# Stepwise edits to a nanobody against a Tat pathway signal sequence domain protein

Target sequence: MLTRLSPYSPLSFALALFASATSSQAQDAAADVMLELNRVDQIDTACRLTFMARNGLAEDIGSFALETVLIDAEGRVAQLTVFDFGALPAGTPRVRQFDLAELRCDTLGRVLINGVAECAGPVDCAERLRFETRTELELIG

Starting nanobody (VHH) sequence: EVQLVESGGGLVQAGESLRLSCAASGSTDNIRITGWYRQPPGKQREGVAAIFSDDKTYYAESVKGRFAISKANAKNTVYLQMNSLRPEDTAVYYCKVVQLRDDYWGQGTQVTVSS

A model of the two together, with the target as the first chain:
Amino acid sequence: MLTRLSPYSPLSFALALFASATSSQAQDAAADVMLELNRVDQIDTACRLTFMARNGLAEDIGSFALETVLIDAEGRVAQLTVFDFGALPAGTPRVRQFDLAELRCDTLGRVLINGVAECAGPVDCAERLRFETRTELELIG
Amino acid sequence: EVQLVESGGGLVQAGESLRLSCAASGSTDNIRITGWYRQPPGKQREGVAAIFSDDKTYYAESVKGRFAISKANAKNTVYLQMNSLRPEDTAVYYCKVVQLRDDYWGQGTQVTVSS
């Protein structure tokens, strides 16, 4: 009364599952709208935020705007605004700058994107947003 | 254009509550954010609460758990419920409305909390 289980069956199925998962992840990451907070500069009494925006979708975005809360390092609301990025052509990075009047950059802690105020393009723009920062400010959404 | 009228301010004792109202009129269809700011005596204006077009809310750390912002869309009105008030909550409270390309401020309502 010897062989009840083949030693090869369980291991073969496990290897096939790993290969399938890898392919799926690469496809999803290529189709997004990337927003990078690139620089923060004090310009007189205003704090200038410089964004790099890259529309990685297949279609142009004719108008793009975000509901935004600026939060200081002590957790206070520093400013409530809409960042209007305008048009974002597919595949082409765009630089957009926003001056926050009467605000010291060194008091800010984070930029909270609450949602999409306008997206004239592909549906579900909000679900395709990705955020990065090259600054000490957190960019979250 | 949007006109904003705040109301509901007054003098109260510490630990009591007040409800502020911000009634909006004019071109109100495109409001993206409504917020409350306050300016304590001799200090800079600071934001305390916001409500967005999707009804998400944000609060300054100093008022979390005590203040609640809400809106009644049929009345074009945003409320700030202020509970467990403290003397440091004494300020002129301002409503701000943010549209896609414009923003507007109310004239303010005084809140005074005595100890």
């Amino acid at each position: 009364m010897l062989t009840r289980l083949s030693p090869y069956s369980p291991l073969s199925f496990a290897l096939a599952l790993f290969a399938s998962a890898t392919s799926s992840q690469a496809q999803d990451a290529a189709a997004d709208v990337m927003l990078e907070l690139n620089r923060v500069d004090q310009i007189d009494t205003a704090c200038r935020l410089t964004f790099m925006a890259r529309n990685g979708l297949a279609e142009d975005i004719g108008s793009f705007a975000l509901e935004t809360v600026l939060i200081d390092a002590e957790g206070r609301v520093a400013q409530l605004t809409v960042f209007d990025f305008g048009a974002l052509p597919a595949g082409t990075p765009r630089v957009r700058q926003f001056d926050l009047a009467e605000l010291r950059c060194d008091t800010l802690g984070r930029v909270l994107i609450n949602g999409v105020a306008e997206c004239a393009g592909p549906v579900d723009c909000a679900e395709r947003l990705r955020f990065e920062t090259r600054t000490e400010l957190e960019l979250i959404g | 254009e949007v006109q904003l009228v705040e109301s509901g301010g007054g003098l109260v004792q510490a630990g009591e509550s007040l409800r502020l109202s911000c009634a909006a009129s004019g071109s109100t269809d495109n409001i993206r954010i409504t917020g409350w700011y306050r300016q304590p005596p001799g200090k800079q204006r600071e934001g305390v609460a916001a409500i967005f077009s999707d009804d998400k809310t944000y609060y300054a750390e100093s008022v979390k758990g005590r203040f609640a912002i809400s809106k009644a869309n049929a009345k074009n009105t945003v409320y700030l419920q202020m509970n467990s008030l403290r003397p440091e909550d004494t300020a002129v409270y301002y409503c701000k409305v943010v549209q896609l390309r414009d923003d507007y401020w109310g004239q303010g309502t005084q809140v005074t909390v005595s100890s």

The target was a Tat pathway signal sequence domain protein from Alphaproteobacteria. The site lay mostly on its β-strands, where a hydrophobic patch (Val69, Ile71, Val77, Leu80, Val82 and Leu112) was bordered by Asn114 and the acidic Glu67, Asp84 and Glu118. The starting nanobody met this surface with all three complementarity-determining regions (CDRs) and part of its framework.

All structures and binding effects described here were computed, not measured. Residues are numbered sequentially along each chain, without an antibody numbering scheme. Each step was made on, and compared with, the best design up to that point, called the working design.

## Step 1: Leu100Phe and Asp102Ser

The CDR3 edits Leu100Phe and Asp102Ser were predicted to compromise affinity severely. Leu100 had rested against target Glu118, and the phenyl ring also reached Ala65 and Asp84. Position 102 had no persistent contact in either form. The contacts did not explain the loss, and the starting nanobody remained the working design.

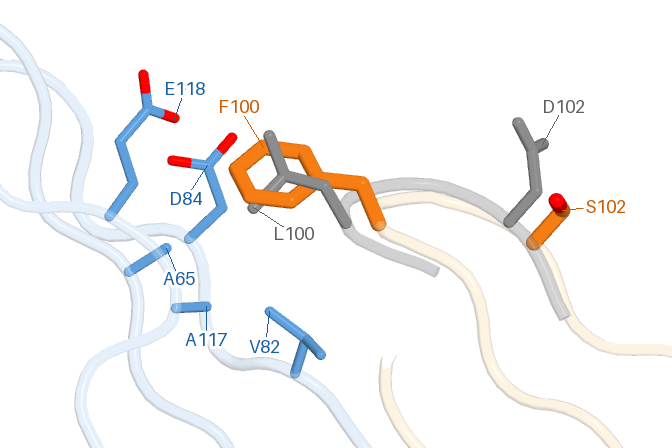
Leu100Phe and Asp102Ser with target Ala65, Asp84 and Glu118; old side chains are gray, new ones orange and target residues blue. The close-ups each come from a single predicted structure, whose polar contacts are dashed; the text follows the consensus of the predictions, so the two can differ.

## Step 2: Tyr58Ala and Leu100Ile

The Tyr58Ala and Leu100Ile variant was expected to bind less tightly than the working design. In CDR2, Tyr58 had covered target Val69, Ile71, Val77 and Leu112, whereas alanine reached none of them. Ile100 touched target Val82 and Asp84 as well as Glu118. Uncovering the hydrophobic patch was a plausible cost, although this step alone could not separate the edits.

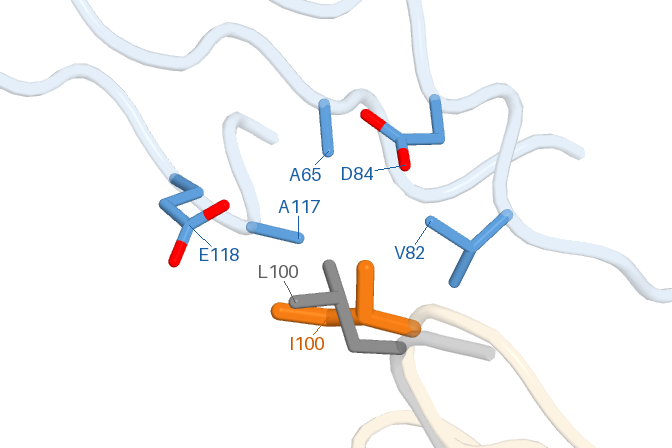
Leu100Ile with target Val82, Asp84 and Glu118.

## Step 3: Arg32Tyr and Phe52Leu

The Arg32Tyr and Phe52Leu changes seemed to hurt predicted binding badly. Arg32 in CDR1 had lain against target Glu67, Val82 and Ala117, hydrogen bonding to the Ala117 backbone, while Phe52 in CDR2 had met Glu67, Val69 and Asn114. The variant could not be placed reliably on the target, so its contacts were unknown.

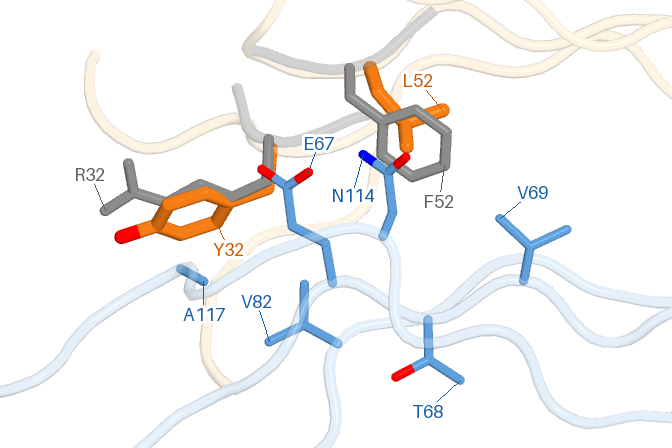
Arg32Tyr and Phe52Leu with target Glu67, Val69, Val82, Asn114 and Ala117.

## Step 4: Leu100Ile

Carrying Leu100Ile alone, the binder was improved in modeled binding. Isoleucine, which branches closer to the backbone than leucine, kept the contact with target Glu118 and added Val82 and Asp84, suggesting a better fit. The neighboring binder Arg101 gained a hydrogen bond to target Ser63. The edit entered the working design, and its benefit pointed to Tyr58Ala as the liability in step 2.

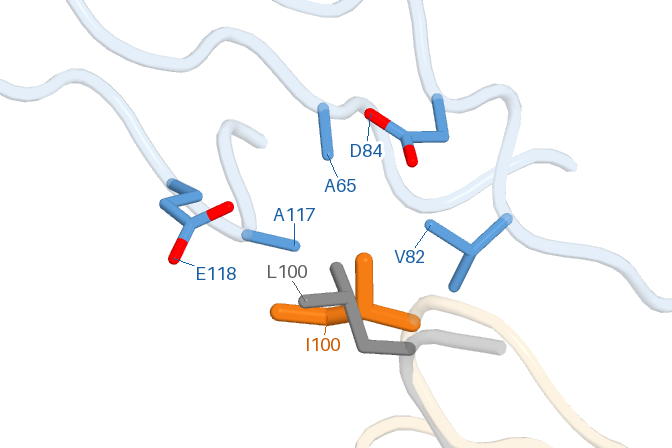
Leu100Ile with target Ala65, Val82, Asp84 and Glu118.

## Step 5: Arg101Gly

When Arg101Gly was modeled, the complex was destabilized. This CDR3 arginine had formed salt bridges with target Asp84 and Glu118 and a hydrogen bond with Ser63. Glycine kept none of these, and a new contact between binder Ile100 and target Ala65 evidently did not compensate. The loss of a positive charge beside the acids was a likely cause.

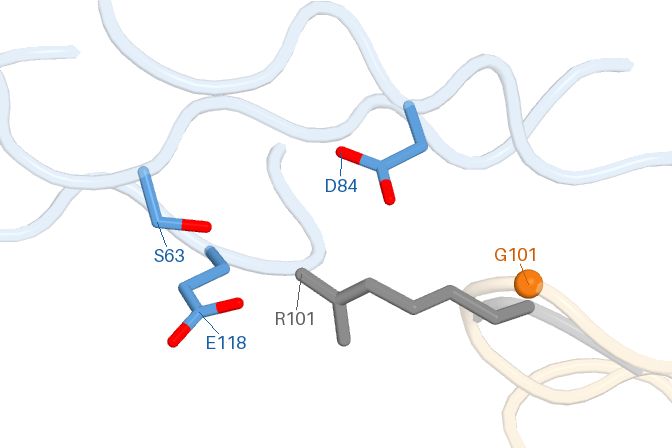
Arg101Gly with target Ser63, Asp84 and Glu118.

## Step 6: Arg32Ala and Ile100Arg

Together, Arg32Ala and Ile100Arg sharply reduced predicted affinity. Arg32 had contacted target Glu67, Val82 and Ala117, and Ile100 had contacted Val82, Asp84 and Glu118. Although the new arginine occupied a position that had faced acidic residues, no dependable binding geometry emerged, and neither edit could be singled out.

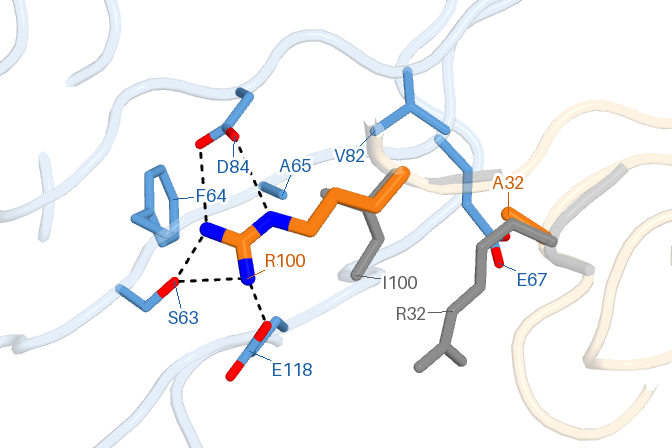
Arg32Ala and Ile100Arg with target Glu67, Val82, Asp84 and Glu118.

## Step 7: Asp29Phe and Phe52Thr

The Asp29Phe and Phe52Thr variant was expected to bind far less tightly than the working design. Position 29 in CDR1 made no lasting contact before or after. Thr52 gave up target Glu67 and Val69, and binder Tyr58 lost target Ile71. Binder Thr52, Asp54 and Tyr58 all gained hydrogen bonds to target Asn114, but these may have been a poor exchange for aromatic packing.

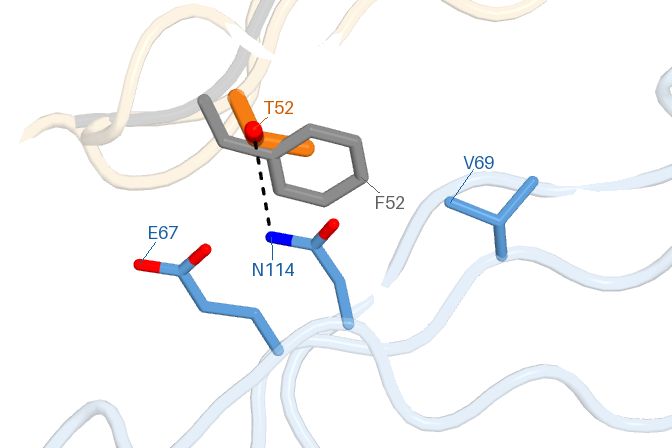
Phe52Thr with target Glu67, Val69 and Asn114.

## Step 8: Asp54Asn and Ile100Val

The Asp54Asn and Ile100Val changes appeared to hurt computed binding. In CDR2, Asn54 removed a negative charge near target Glu67 and only grazed Asn114. Val100 met the same target residues as isoleucine, with one carbon fewer. Looser packing was possible, but the contacts offered no clear explanation.

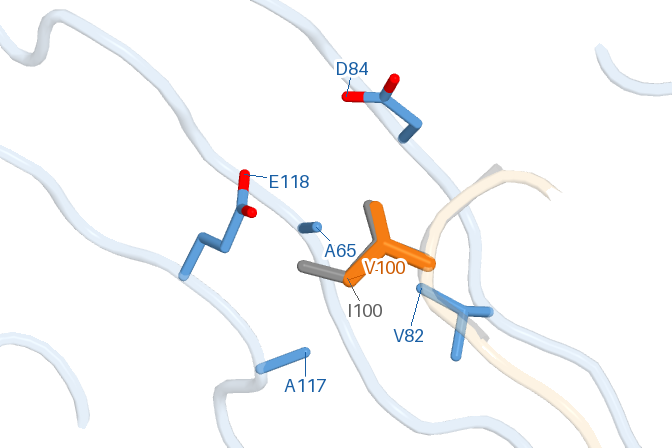
Ile100Val with target Val82, Asp84 and Glu118.

## Step 9: Ala50Tyr and Ser53His

Carrying Ala50Tyr and Ser53His in CDR2, the binder was greatly impaired in predicted binding. Ala50 had sat against target Leu80, and tyrosine extended to Val77. His53 lost the serine's hydrogen bond to target Glu67. In the framework, Tyr37 lost its packing against target Leu80, Glu46 its salt bridge to Arg76, and Gly47 its backbone hydrogen bond to Val77. The added bulk may have pushed the framework away.

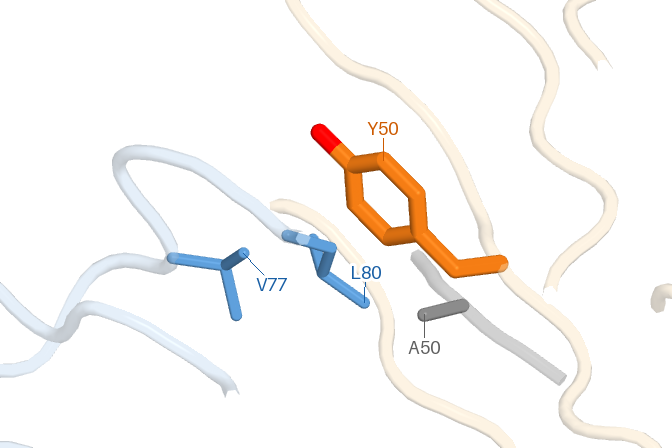
Ala50Tyr with target Val77 and Leu80.

## Step 10: Ile33Leu and Phe52Tyr

When Ile33Leu and Phe52Tyr were modeled, the complex was stabilized. Leu33 in CDR1 retained target Leu80 and Thr81. Tyr52 stayed on target Glu67, exchanged Val69 and Asn114 for Val82, and hydrogen bonded to the Thr68 backbone, presumably through its new hydroxyl.

The binder also shifted on the target. Its Arg32 left Glu67 and Ala117 for salt bridges with Asp84 and Glu118, its Thr57 backbone bonded to Asn114, and its Glu46 lost the salt bridge to Arg76. The gain may have reflected this whole rearrangement. Both edits joined Leu100Ile in the working design.

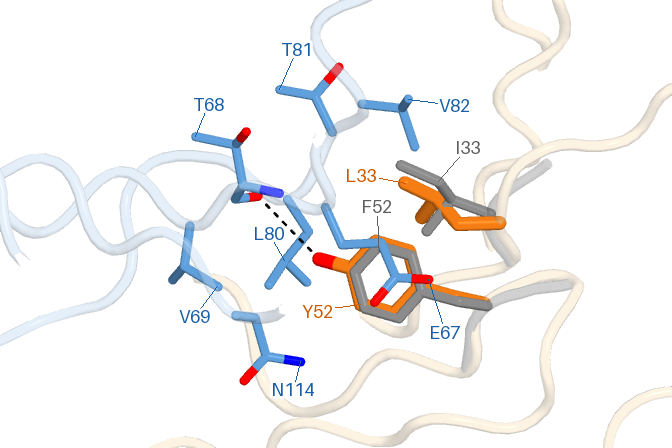
Ile33Leu and Phe52Tyr with target Glu67, Thr68, Leu80, Thr81 and Val82, the old binder superimposed on the new pose.

## Step 11: Tyr52Ile and Asp54Ser

The Tyr52Ile and Asp54Ser edits were predicted to weaken affinity greatly. Serine removed the like charge near target Glu67, but isoleucine lacked the ring and hydroxyl with which Tyr52 had engaged target Glu67, Val82 and Thr68. The variant's placement was too uncertain for new contacts to be assigned.

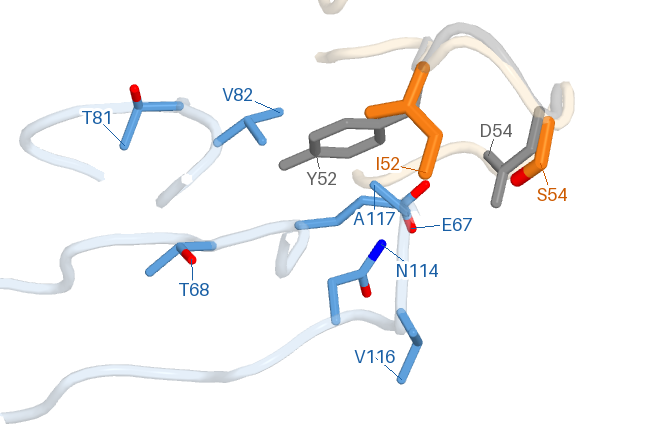
Tyr52Ile and Asp54Ser with target Glu67, Thr68 and Val82, the variant superimposed on the earlier design's pose.

## Step 12: Asp54Gly and Lys56Asn

The Asp54Gly and Lys56Asn variant was expected to bind more tightly than the working design. Gly54 made no stable contact but removed the carboxylate near target Glu67. Also in CDR2, Asn56 remained against Glu67 and replaced the lysine's salt bridge with a hydrogen bond. The pair plausibly relieved repulsion while leaving Glu67 a polar partner, and both edits were carried forward.

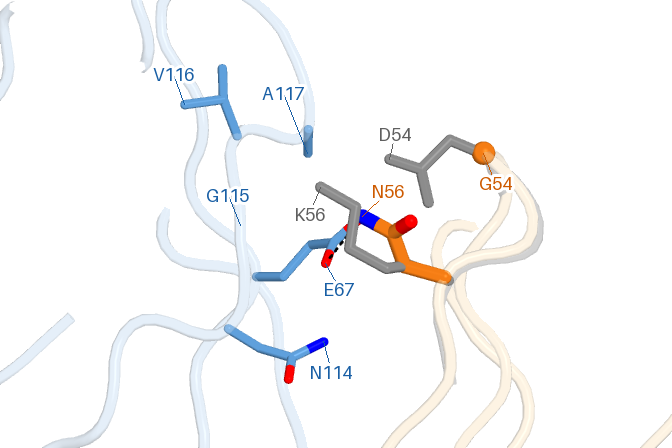
Asp54Gly and Lys56Asn with target Glu67 and Asn114.

## Step 13: Asn56Gln and Val98Ala

The Asn56Gln and Val98Ala changes seemed to hurt modeled binding. The longer Gln56 still touched target Glu67 but no longer hydrogen bonded to it. In CDR3, Ala98 lost the valine's faint contact with target Leu80 and Thr81. Either loss could have outweighed a new hydrogen bond from binder Tyr52 to the target Thr81 backbone.

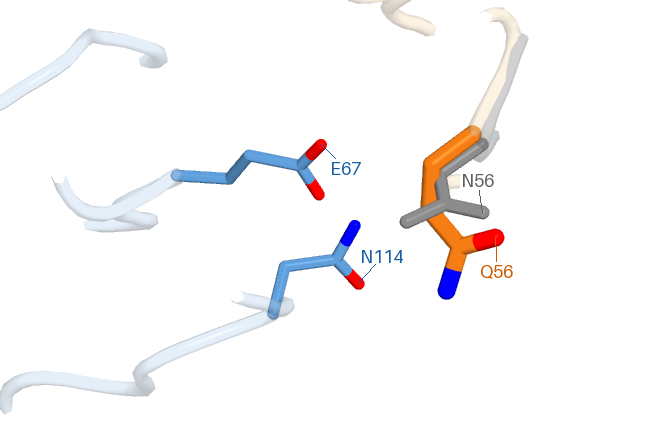
Asn56Gln with target Glu67 and Asn114.

## Step 14: Arg32Lys and Tyr52Asn

With Arg32Lys and Tyr52Asn, the binder was severely impaired in computed binding. Despite its charge, Lys32 lost the salt bridges to target Asp84 and Glu118 and moved from Val82 to Ala117. Asn52 hydrogen bonded to target Glu67 but lost Val82 and Thr68. The binder shifted, gaining some CDR3 packing while its Asn56 and Thr57 lost their bonds to target Glu67 and Asn114, respectively.

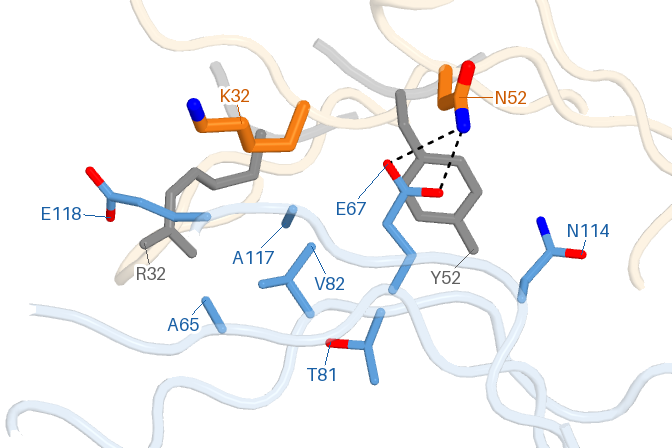
Arg32Lys and Tyr52Asn with target Glu67, Val82, Ala117 and Glu118.

## Step 15: Ala50Tyr and Thr57Ser

When Ala50Tyr and Thr57Ser were modeled, the complex was strongly destabilized. Ala50 had contacted target Leu80, and Thr57 had bonded to target Asn114 through its backbone, which serine could in principle also do. No reliable pose was obtained. As in step 9, crowding at position 50 was a reasonable but unproven cause.

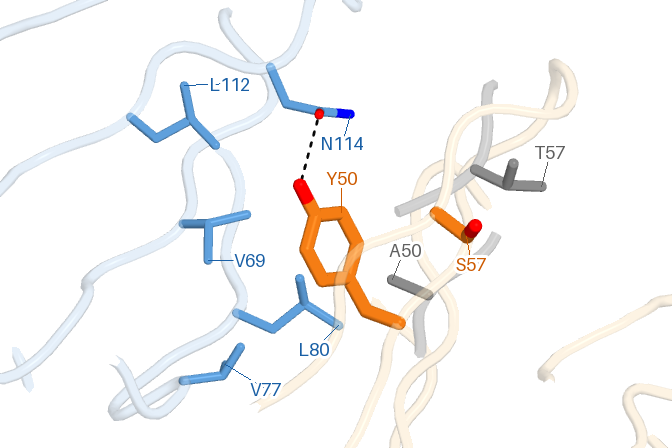
Ala50Tyr and Thr57Ser with target Val77, Leu80 and Asn114.

## Step 16: Arg32Asn and Tyr52Met

The Arg32Asn and Tyr52Met edits heavily compromised predicted affinity. Asn32 kept target Val82 and bonded to Glu67, but could not form the salt bridges. Met52 lost the bond to target Thr68 and lay against Val69 and Asn114. As the binder moved, its Asn56 switched from target Glu67 to Asn114. New hydrogen bonds from binder Ser53 to Glu67 and binder Lys96 to the Leu80 backbone apparently did not make up the difference.

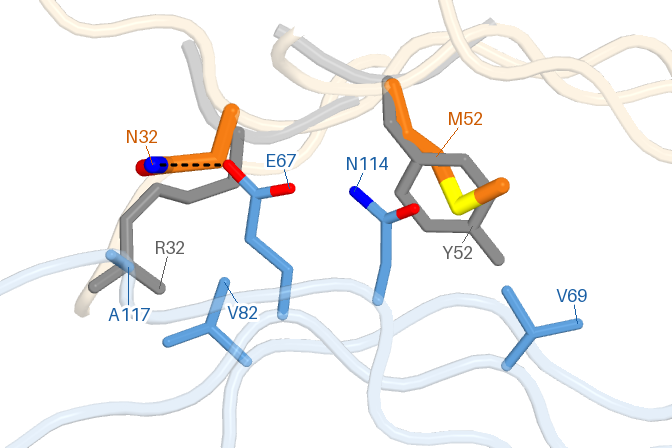
Arg32Asn and Tyr52Met with target Glu67, Val69, Val82 and Asn114, the old binder superimposed on the new pose.

## Step 17: Arg32Ser

The Arg32Ser variant was expected to bind much less tightly than the working design. Serine lost the salt bridges to target Asp84 and Glu118 and only brushed Val82. The pose changed, separating binder Tyr52 from target Val82 and binder Asn56 from target Glu67. This isolated edit suggested that Arg32 both paired with the acids and held CDR2 in register.

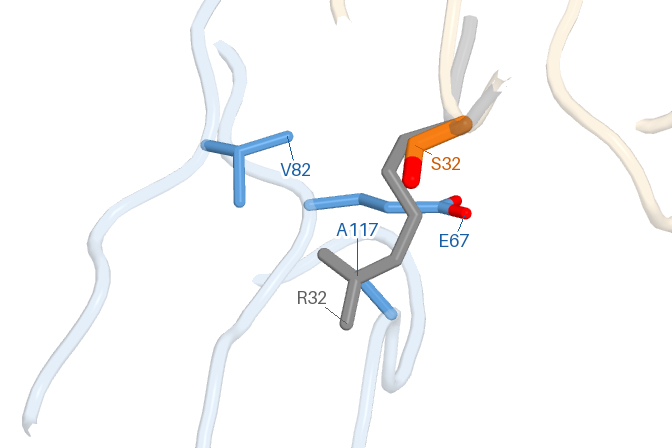
Arg32Ser with target Glu67, Val82 and Ala117, the old binder superimposed on the new pose.

## Step 18: Arg32Tyr and Asn56Phe

The Arg32Tyr and Asn56Phe changes appeared very damaging to predicted binding. Uncharged aromatic side chains replaced the binder's partners for target Asp84, Glu118 and Glu67, probably a poor match for these acids. The variant could not be positioned with confidence, and the working design was retained.

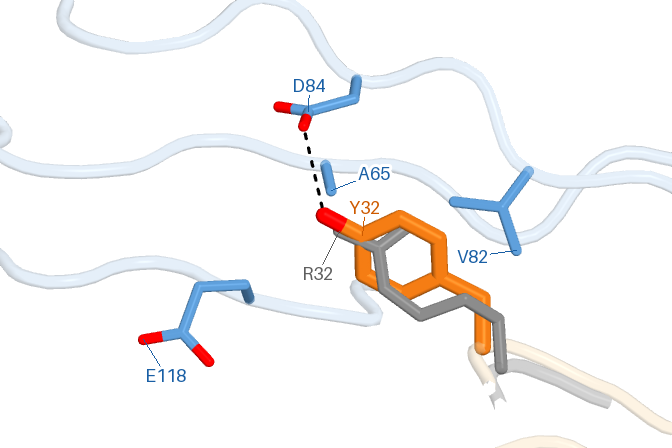
Arg32Tyr with target Val82, Asp84 and Glu118.

## The final design

The best design carried Ile33Leu, Phe52Tyr, Asp54Gly, Lys56Asn and Leu100Ile. It was predicted to bind far better than the starting nanobody, and its interface was modeled with confidence.

Final sequence: EVQLVESGGGLVQAGESLRLSCAASGSTDNIRLTGWYRQPPGKQREGVAAIYSGDNTYYAESVKGRFAISKANAKNTVYLQMNSLRPEDTAVYYCKVVQIRDDYWGQGTQVTVSS

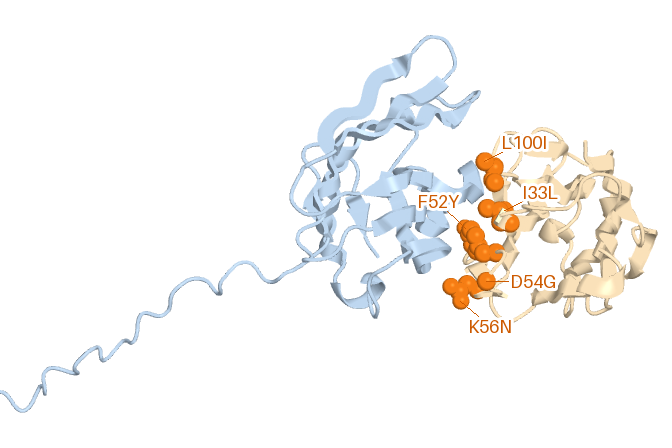
The final complex, with the target pale blue, the binder pale orange and side chains that differ from the start as orange spheres.

## What the predictions favored

At the target's acidic border, the predictions favored arginine at binder position 32, reaching Asp84 and Glu118. Every variant that replaced it fared far worse, including one with lysine, although only serine was tested alone. Around target Glu67, they favored an aromatic residue at binder position 52, preferably tyrosine together with Leu33, and the uncharged pairing of Gly54 with a hydrogen-bonding Asn56.

Over the hydrophobic patch, they favored a broad ring at binder position 58, with Leu33 and a small Ala50 against target Leu80. Binder Tyr37, Gly47 and Thr57 added hydrogen bonds to target Leu80, Val77 and Asn114, respectively. In CDR3, single edits supported the branched Ile100 and the positive Arg101 in the earlier pose, although neither was among the final design's main contacts.

The predictions argued against removing Arg32 or Arg101 and, on the evidence of paired edits, against truncating Tyr58, placing tyrosine at position 50 or giving up the aromatic ring at position 52.